Researcher: An arginine sits at the start of a helix in this site, flanked by loops and small hydrophobic side chains. The target is a Fur family transcriptional regulator from Microbispora, possibly just one domain, and the binder is an antibody Fv, numbered sequentially along each chain.

Target: MAGEAGTRMREAGLRVTRPRVAVIGALEAMRGHHTADEVHAHLARNDVALPRTSVYNSLTALADAGLVMRADVGRGAIVYEVAETWHHHFVCGRCGGVSDVACLAGARPCLTPGEDVGAVDEAQVVFRGTCRRCLDADGGGDTAHEH

Starting Fv: VH: QVQLQESGPGLVAPSQSLSITCTVSGFSLTDYSVNWVRQPPGKGLEWLGMISYSGSTYYNSALKSRLSISKDNSKSQVFLKMNSLHTDDTARYYCARSEAGSMDYWGQGTTVTVSS VL: DIVLTQSPASLSASVGETVTITCRASGNVHNQLAWYQQKQGKSPQLLVYYADLLEDGVPSRFSGSGSGTQYSLKINSLQPDDFGSYYCQHFNNGHTFGGGTKLEIK

The predicted pose of the binder on its target:
């Protein structure tokens, strides 16, 4: 848990700090995909009080070190999750739900920009559409789906 | 460098109130929480309460009715007030900075004796 | 409120020995537990945070472990400077210290 996260941080060249341990612990406990504000609120509810800037800086450092995945899901929404295996994301245009999509190729897509844009650190694939749950709810009328 | 220093009255009579000031330097009270901890002579540590970076206060439930913690961010000062003193409140009183729950820097403490 | 029970309350050991101090919580503290050392006449010093992470500058002969309700501090190869009192403290929906363990030279 915390000791395991500390080992991973050191192996990635990242200094172990109390905010970073608290933030990755919160993501592990919450599971799934969360915004920085949701992480901040979770920590506040559990009496692990950190300033909002400390939470944002920790998420950034953890994501840059590869210990947390960061996904831009559109409309200014950045979500974070604990990185276990590399995968893609699906974003439902109707409910806003974010889910993991396995990479069927078995490796990162080999994508090189067609022009010299600089040093590329990451590439992500985001699928956007209508999730199965929202599609099923279209036929139900008064039975609203939950997000 | 981070420092905390407690300043208190030394000797106080029973039934009176105790006021202790913690003056901090090397960090901002808007970035860290400050805790109050006491230690009676020859005994263990007892957590009294905390004021968070945001100003929220938390108290030891057994002592809550007698405790008040406040701060002045611009003066870098945290204040402990304890009412209705007993001789059992004789102790060394510490302030300690914390971040995410752990107290990494402590003051030297100030001894308060409650005696008639 | 969560109560922390430290054992033993006191312990005598020789330089070079390995000792273990335990801290049992009355409810799950979710690794939000710290260990402090207090030498005679001095303020406490943080040794371990989040159950098993060493504070900067703490010798690697100190190690924390545990989860849930059971936690331990282990000190390998005791040095003369290690004698003193040790306290566990949780910060899961409240804050309390254990009763302490006094480590004395044999």

How is that arginine held?

Modeller: It is target R18, and it forms salt bridges with VH E99, VH D104 and VL E55. All structures and binding outcomes here are model predictions, so experiments might show something different. Each change is compared with the parent, the best design so far.

Researcher: What does VH S102R do?

Modeller: It is expected to be a much weaker binder. The serine, in CDR-H3, only grazes target R18, and with arginine no reliable pose emerges. A long cation probably fits poorly beside another, especially with VH R97 already close.

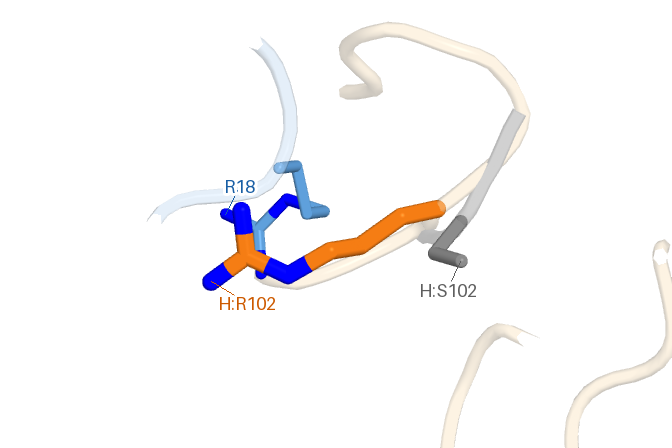
VH S102R is overlaid on the parent's pose near target R18, with the old side chain gray, the new one orange and target residues blue. Only one of the repeated predictions is pictured each time, with dashes for its possible hydrogen bonds; the text follows the consensus of the predictions, so the two can differ.

Researcher: And VL N93W?

Modeller: Predicted binding is about the same, so the parent stays. The CDR-L3 asparagine brushes target D47, whereas tryptophan lies against target R45 and N46 and hydrogen-bonds to the latter. VL Q32 also bonds to N46, and VH Y58 meets D47, yet these additions bring no clear benefit.

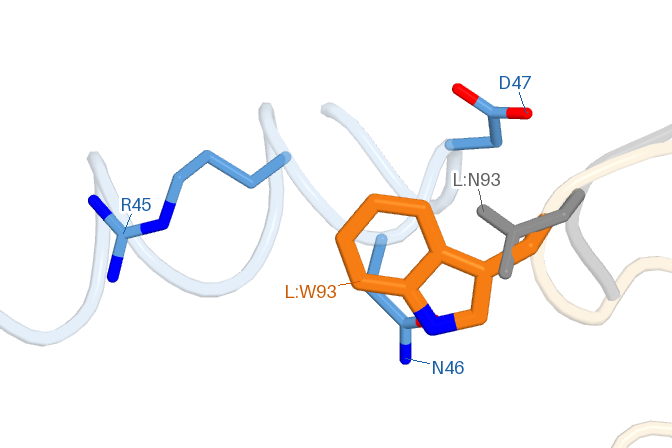
VL N93W is shown with target R45, N46 and D47.

Researcher: How does VH S102K fare?

Modeller: A much weaker binder is expected. Serine's light touch on target R18 gives way to an uncertain pose. Lysine and arginine share length and positive charge, so either property could be responsible.

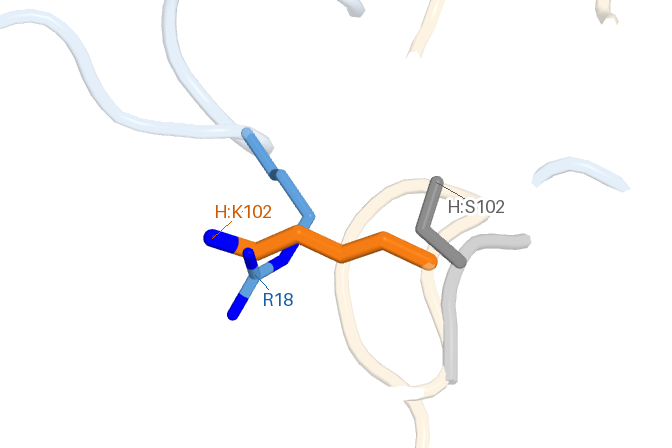
VH S102K is overlaid on the parent's pose beside target R18.

Researcher: What about VH A100D?

Modeller: That variant is expected to bind far more weakly. The CDR-H3 alanine rests against target R18, but the aspartate version cannot be placed with confidence. An acid might seem to suit arginine, though here it may be crowded or poorly solvated among hydrophobic neighbours.

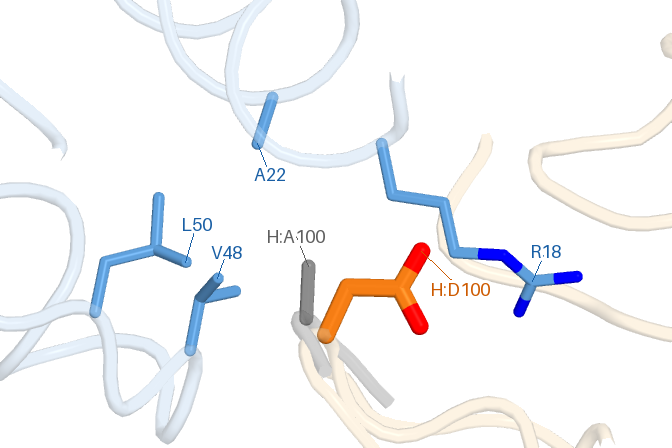
VH A100D appears with target R18, A22, V48 and L50.

Researcher: What happens with VL Y50E?

Modeller: The prediction is a much weaker binder. This CDR-L2 tyrosine covers target V21 and A22, and glutamate leaves no dependable pose. That nonpolar patch presumably offers a charge little compensation for losing water.

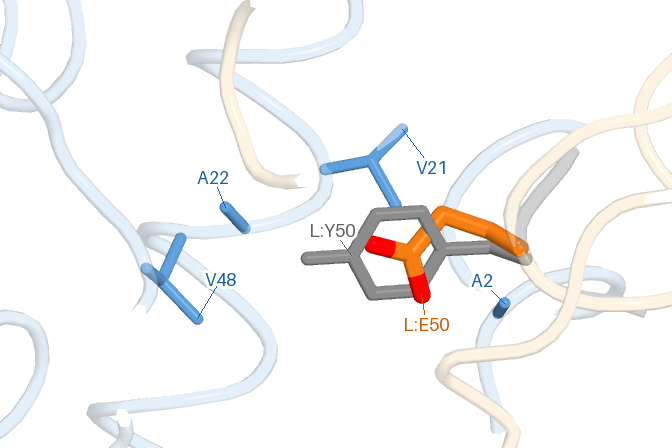
VL Y50E is shown with target A2, V21, A22 and V48.

Researcher: And the opposite charge, VL Y50K?

Modeller: It too is expected to be far weaker. The ring's contact with target V21 and A22 has no credible replacement pose. Since both charges fare alike, the patch seems to prefer a broad, uncharged surface.

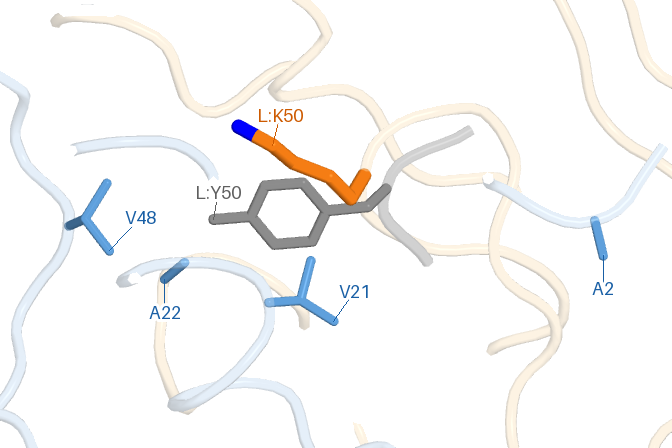
VL Y50K is shown with target A2, V21, A22 and V48.

Researcher: What follows from VL Y49D?

Modeller: Expect a much weaker binder. This framework tyrosine lies against target R18, and with aspartate the docking becomes uncertain. A ring can support arginine's flat, charged end in a way a short acid probably cannot.

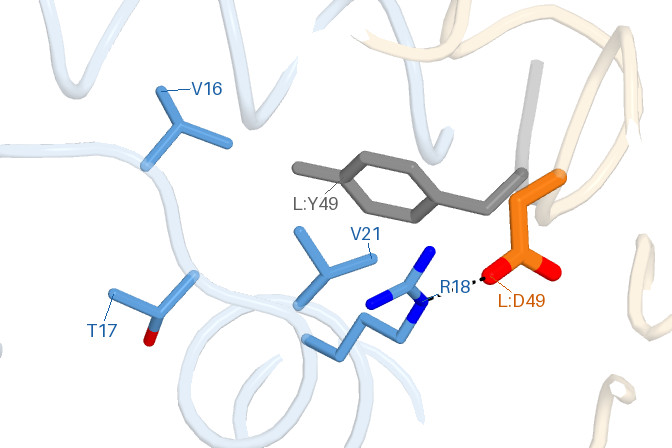
VL Y49D appears with target V16, T17, R18 and V21.

Researcher: How about VH E99V?

Modeller: Predicted binding falls sharply. The CDR-H3 glutamate pairs with target R18 and leans on P19, while valine yields no trustworthy pose. Losing the salt bridge is a likely cause, although valine is also shorter and branched.

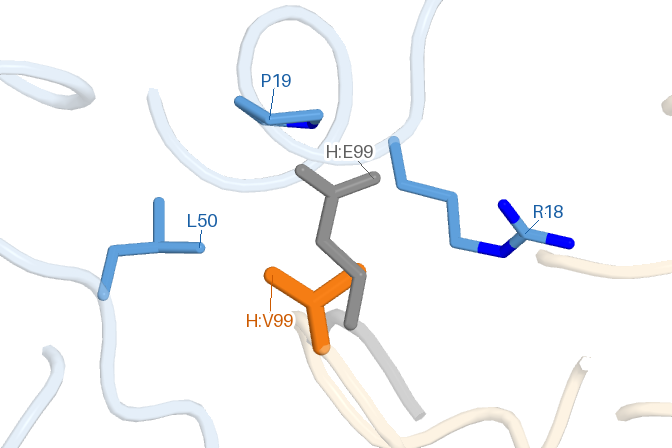
VH E99V is shown with target R18, P19 and L50.

Researcher: What does VH D31S give?

Modeller: It is expected to be an equally strong binder, more or less, and is not kept. Both aspartate and serine only skim target P51 from CDR-H1, suggesting that the charge matters little here.

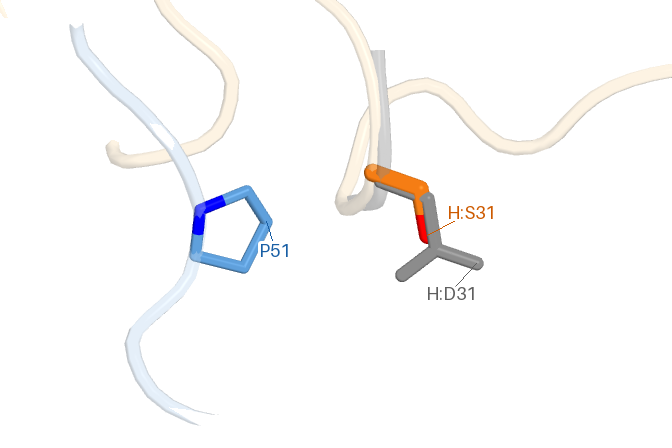
VH D31S is shown beside target P51.

Researcher: And VH A100I?

Modeller: A far weaker binder is predicted. Alanine fits against target R18, but isoleucine gives no convincing pose. With an acid and a hydrophobe both disfavored, limited room is the simplest inference.

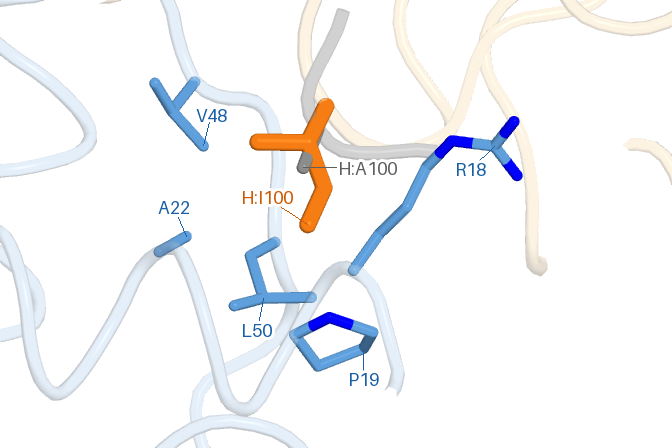
VH A100I appears with target R18, P19, A22, V48 and L50.

Researcher: What comes of VH Y58I?

Modeller: It is expected to be a stronger binder and becomes the parent. The CDR-H2 tyrosine has no consistent target contact, whereas isoleucine just reaches target D47, and VL F91 now packs against target V48. The smaller side chain may let that target loop settle closer.

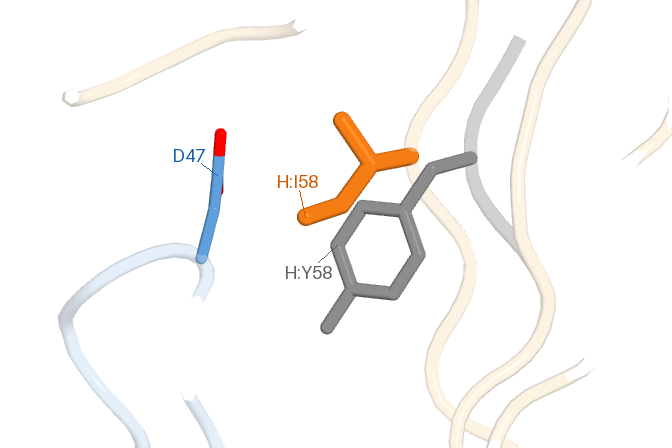
VH Y58I is shown beside target D47.

Researcher: What about VL N93F?

Modeller: Expected binding hardly moves, and the change is left behind. Asparagine's faint contact with target D47 is exchanged for packing against target R45 and N46, and VL Q32 hydrogen-bonds to N46. Like tryptophan, this ring adds contact without an evident advantage.

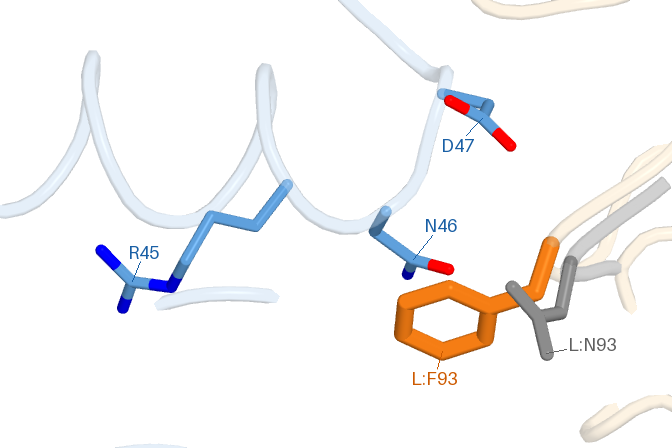
VL N93F appears with target R45, N46 and D47.

Researcher: And VL H95N?

Modeller: The variant is predicted to bind about as well as the parent, which stays. The CDR-L3 histidine grazes target D47, and asparagine makes no lasting contact, so that touch seems dispensable.

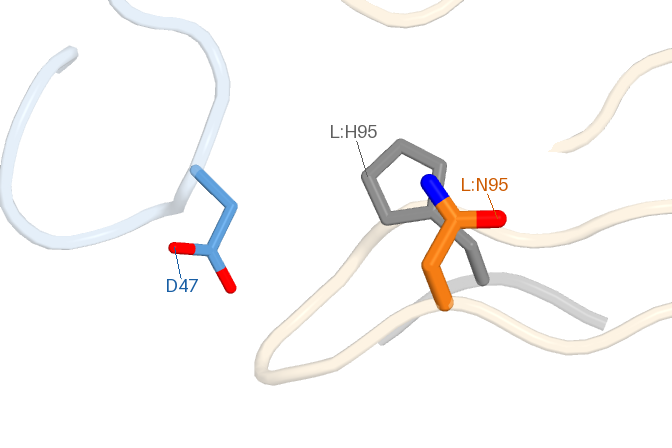
VL H95N is shown beside target D47.

Researcher: How does VL F91Y turn out?

Modeller: A stronger binder is expected, and it is carried forward. The CDR-L3 phenylalanine packs against target V48, while tyrosine only brushes V48 and N46. VH I58 now rests on target D47, but VH A100 loses its packing on target R18, and the VL G94 backbone loses a hydrogen bond to D47. These contacts do not explain the gain.

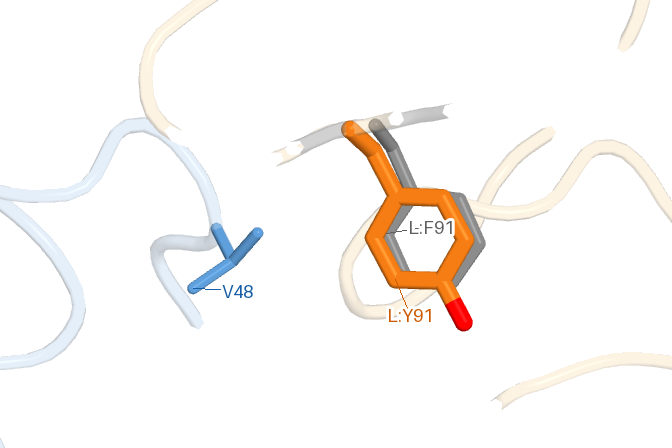
VL F91Y is shown beside target V48.

Researcher: What is the effect of VH Y53I?

Modeller: This is expected to be a stronger binder, making it the new parent. Isoleucine keeps the CDR-H2 tyrosine's packing against target A49, L50 and P51, but gives up hydrogen bonds to target H40 and the L50 backbone. VH D31 also closes onto P51. A compact hydrophobe may fit this nonpolar loop well enough to outweigh those bonds.

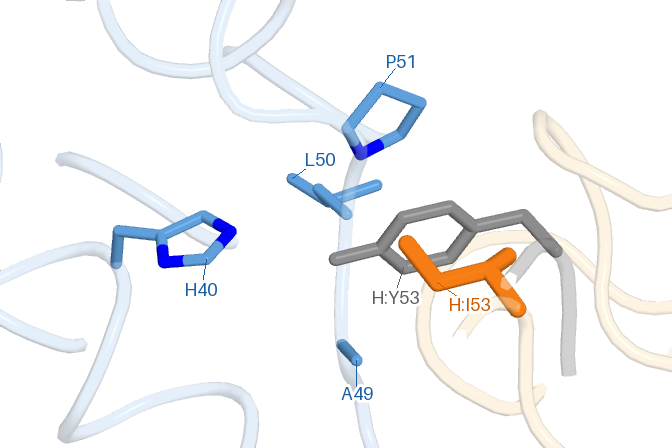
VH Y53I appears with target H40, A49, L50 and P51.

Researcher: What about VL Y49H?

Modeller: It is predicted to be a much weaker binder. Tyrosine supports target R18, and histidine leaves the pose unresolved. Taken with aspartate, this suggests that smaller, more polar side chains cannot supply the same surface.

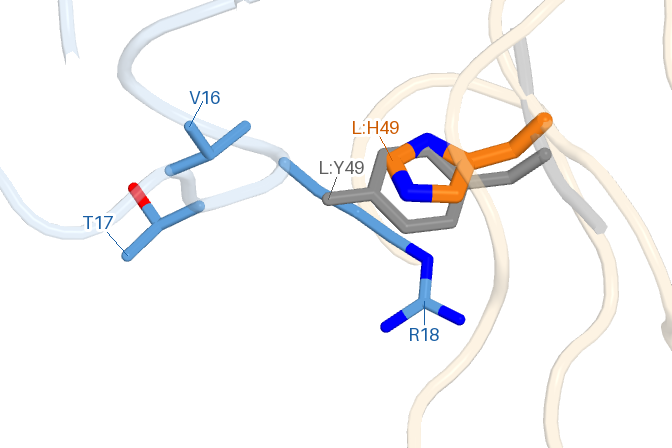
VL Y49H is shown with target V16, T17 and R18.

Researcher: And VL Y50W?

Modeller: Similar binding is expected, so tyrosine stays. In this parent it lies against target A2 and V21, and tryptophan keeps both while reaching G25. Unlike the charged replacements, a larger aromatic seems to be tolerated.

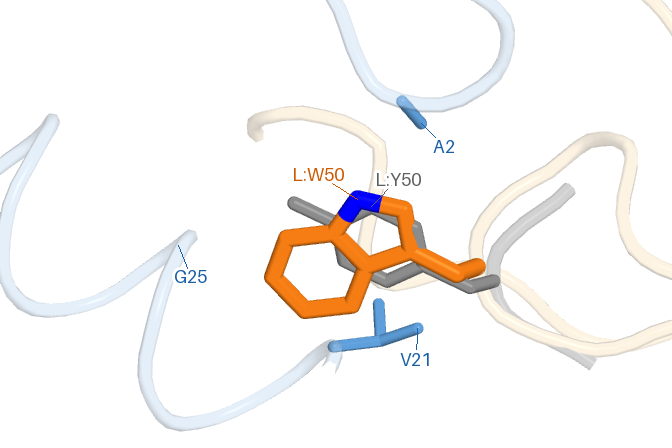
VL Y50W appears with target A2, V21 and G25.

Researcher: Which design is best overall?

Modeller: The one carrying VH Y58I, VL F91Y and VH Y53I. It is expected to be a much stronger binder than the starting Fv, with moderate confidence in its modelled interface.

Final Fv: VH: QVQLQESGPGLVAPSQSLSITCTVSGFSLTDYSVNWVRQPPGKGLEWLGMISISGSTIYNSALKSRLSISKDNSKSQVFLKMNSLHTDDTARYYCARSEAGSMDYWGQGTTVTVSS VL: DIVLTQSPASLSASVGETVTITCRASGNVHNQLAWYQQKQGKSPQLLVYYADLLEDGVPSRFSGSGSGTQYSLKINSLQPDDFGSYYCQHYNNGHTFGGGTKLEIK

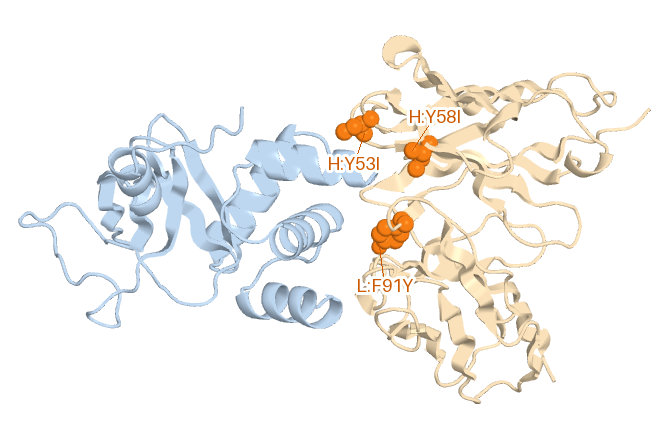
The final complex shows the target in pale blue and the binder in pale orange, with side chains that differ from the start as orange spheres.

Researcher: So what does this target want from a binder?

Modeller: The predictions favor surrounding target R18 with the acids VH E99, VH D104 and VL E55, and with tyrosine at VL 49. Target A2 and V21 suit an aromatic at VL 50. VL D56 pairs with target R15, VL D52 bonds to the target G3 backbone, and VL L53 covers target V16 and V21, though those three binder positions, like VH D104 and VL E55, are never varied.

Along the target loop from D47 to P51, the predictions favor isoleucine at VH 53 and VH 58 and tyrosine at VL 91. They disfavor long cations at VH 102, larger side chains at VH 100, charges at VL 50, and losing VH E99 or VL Y49. Extra contact alone, as from rings at VL 93, brings no clear predicted gain.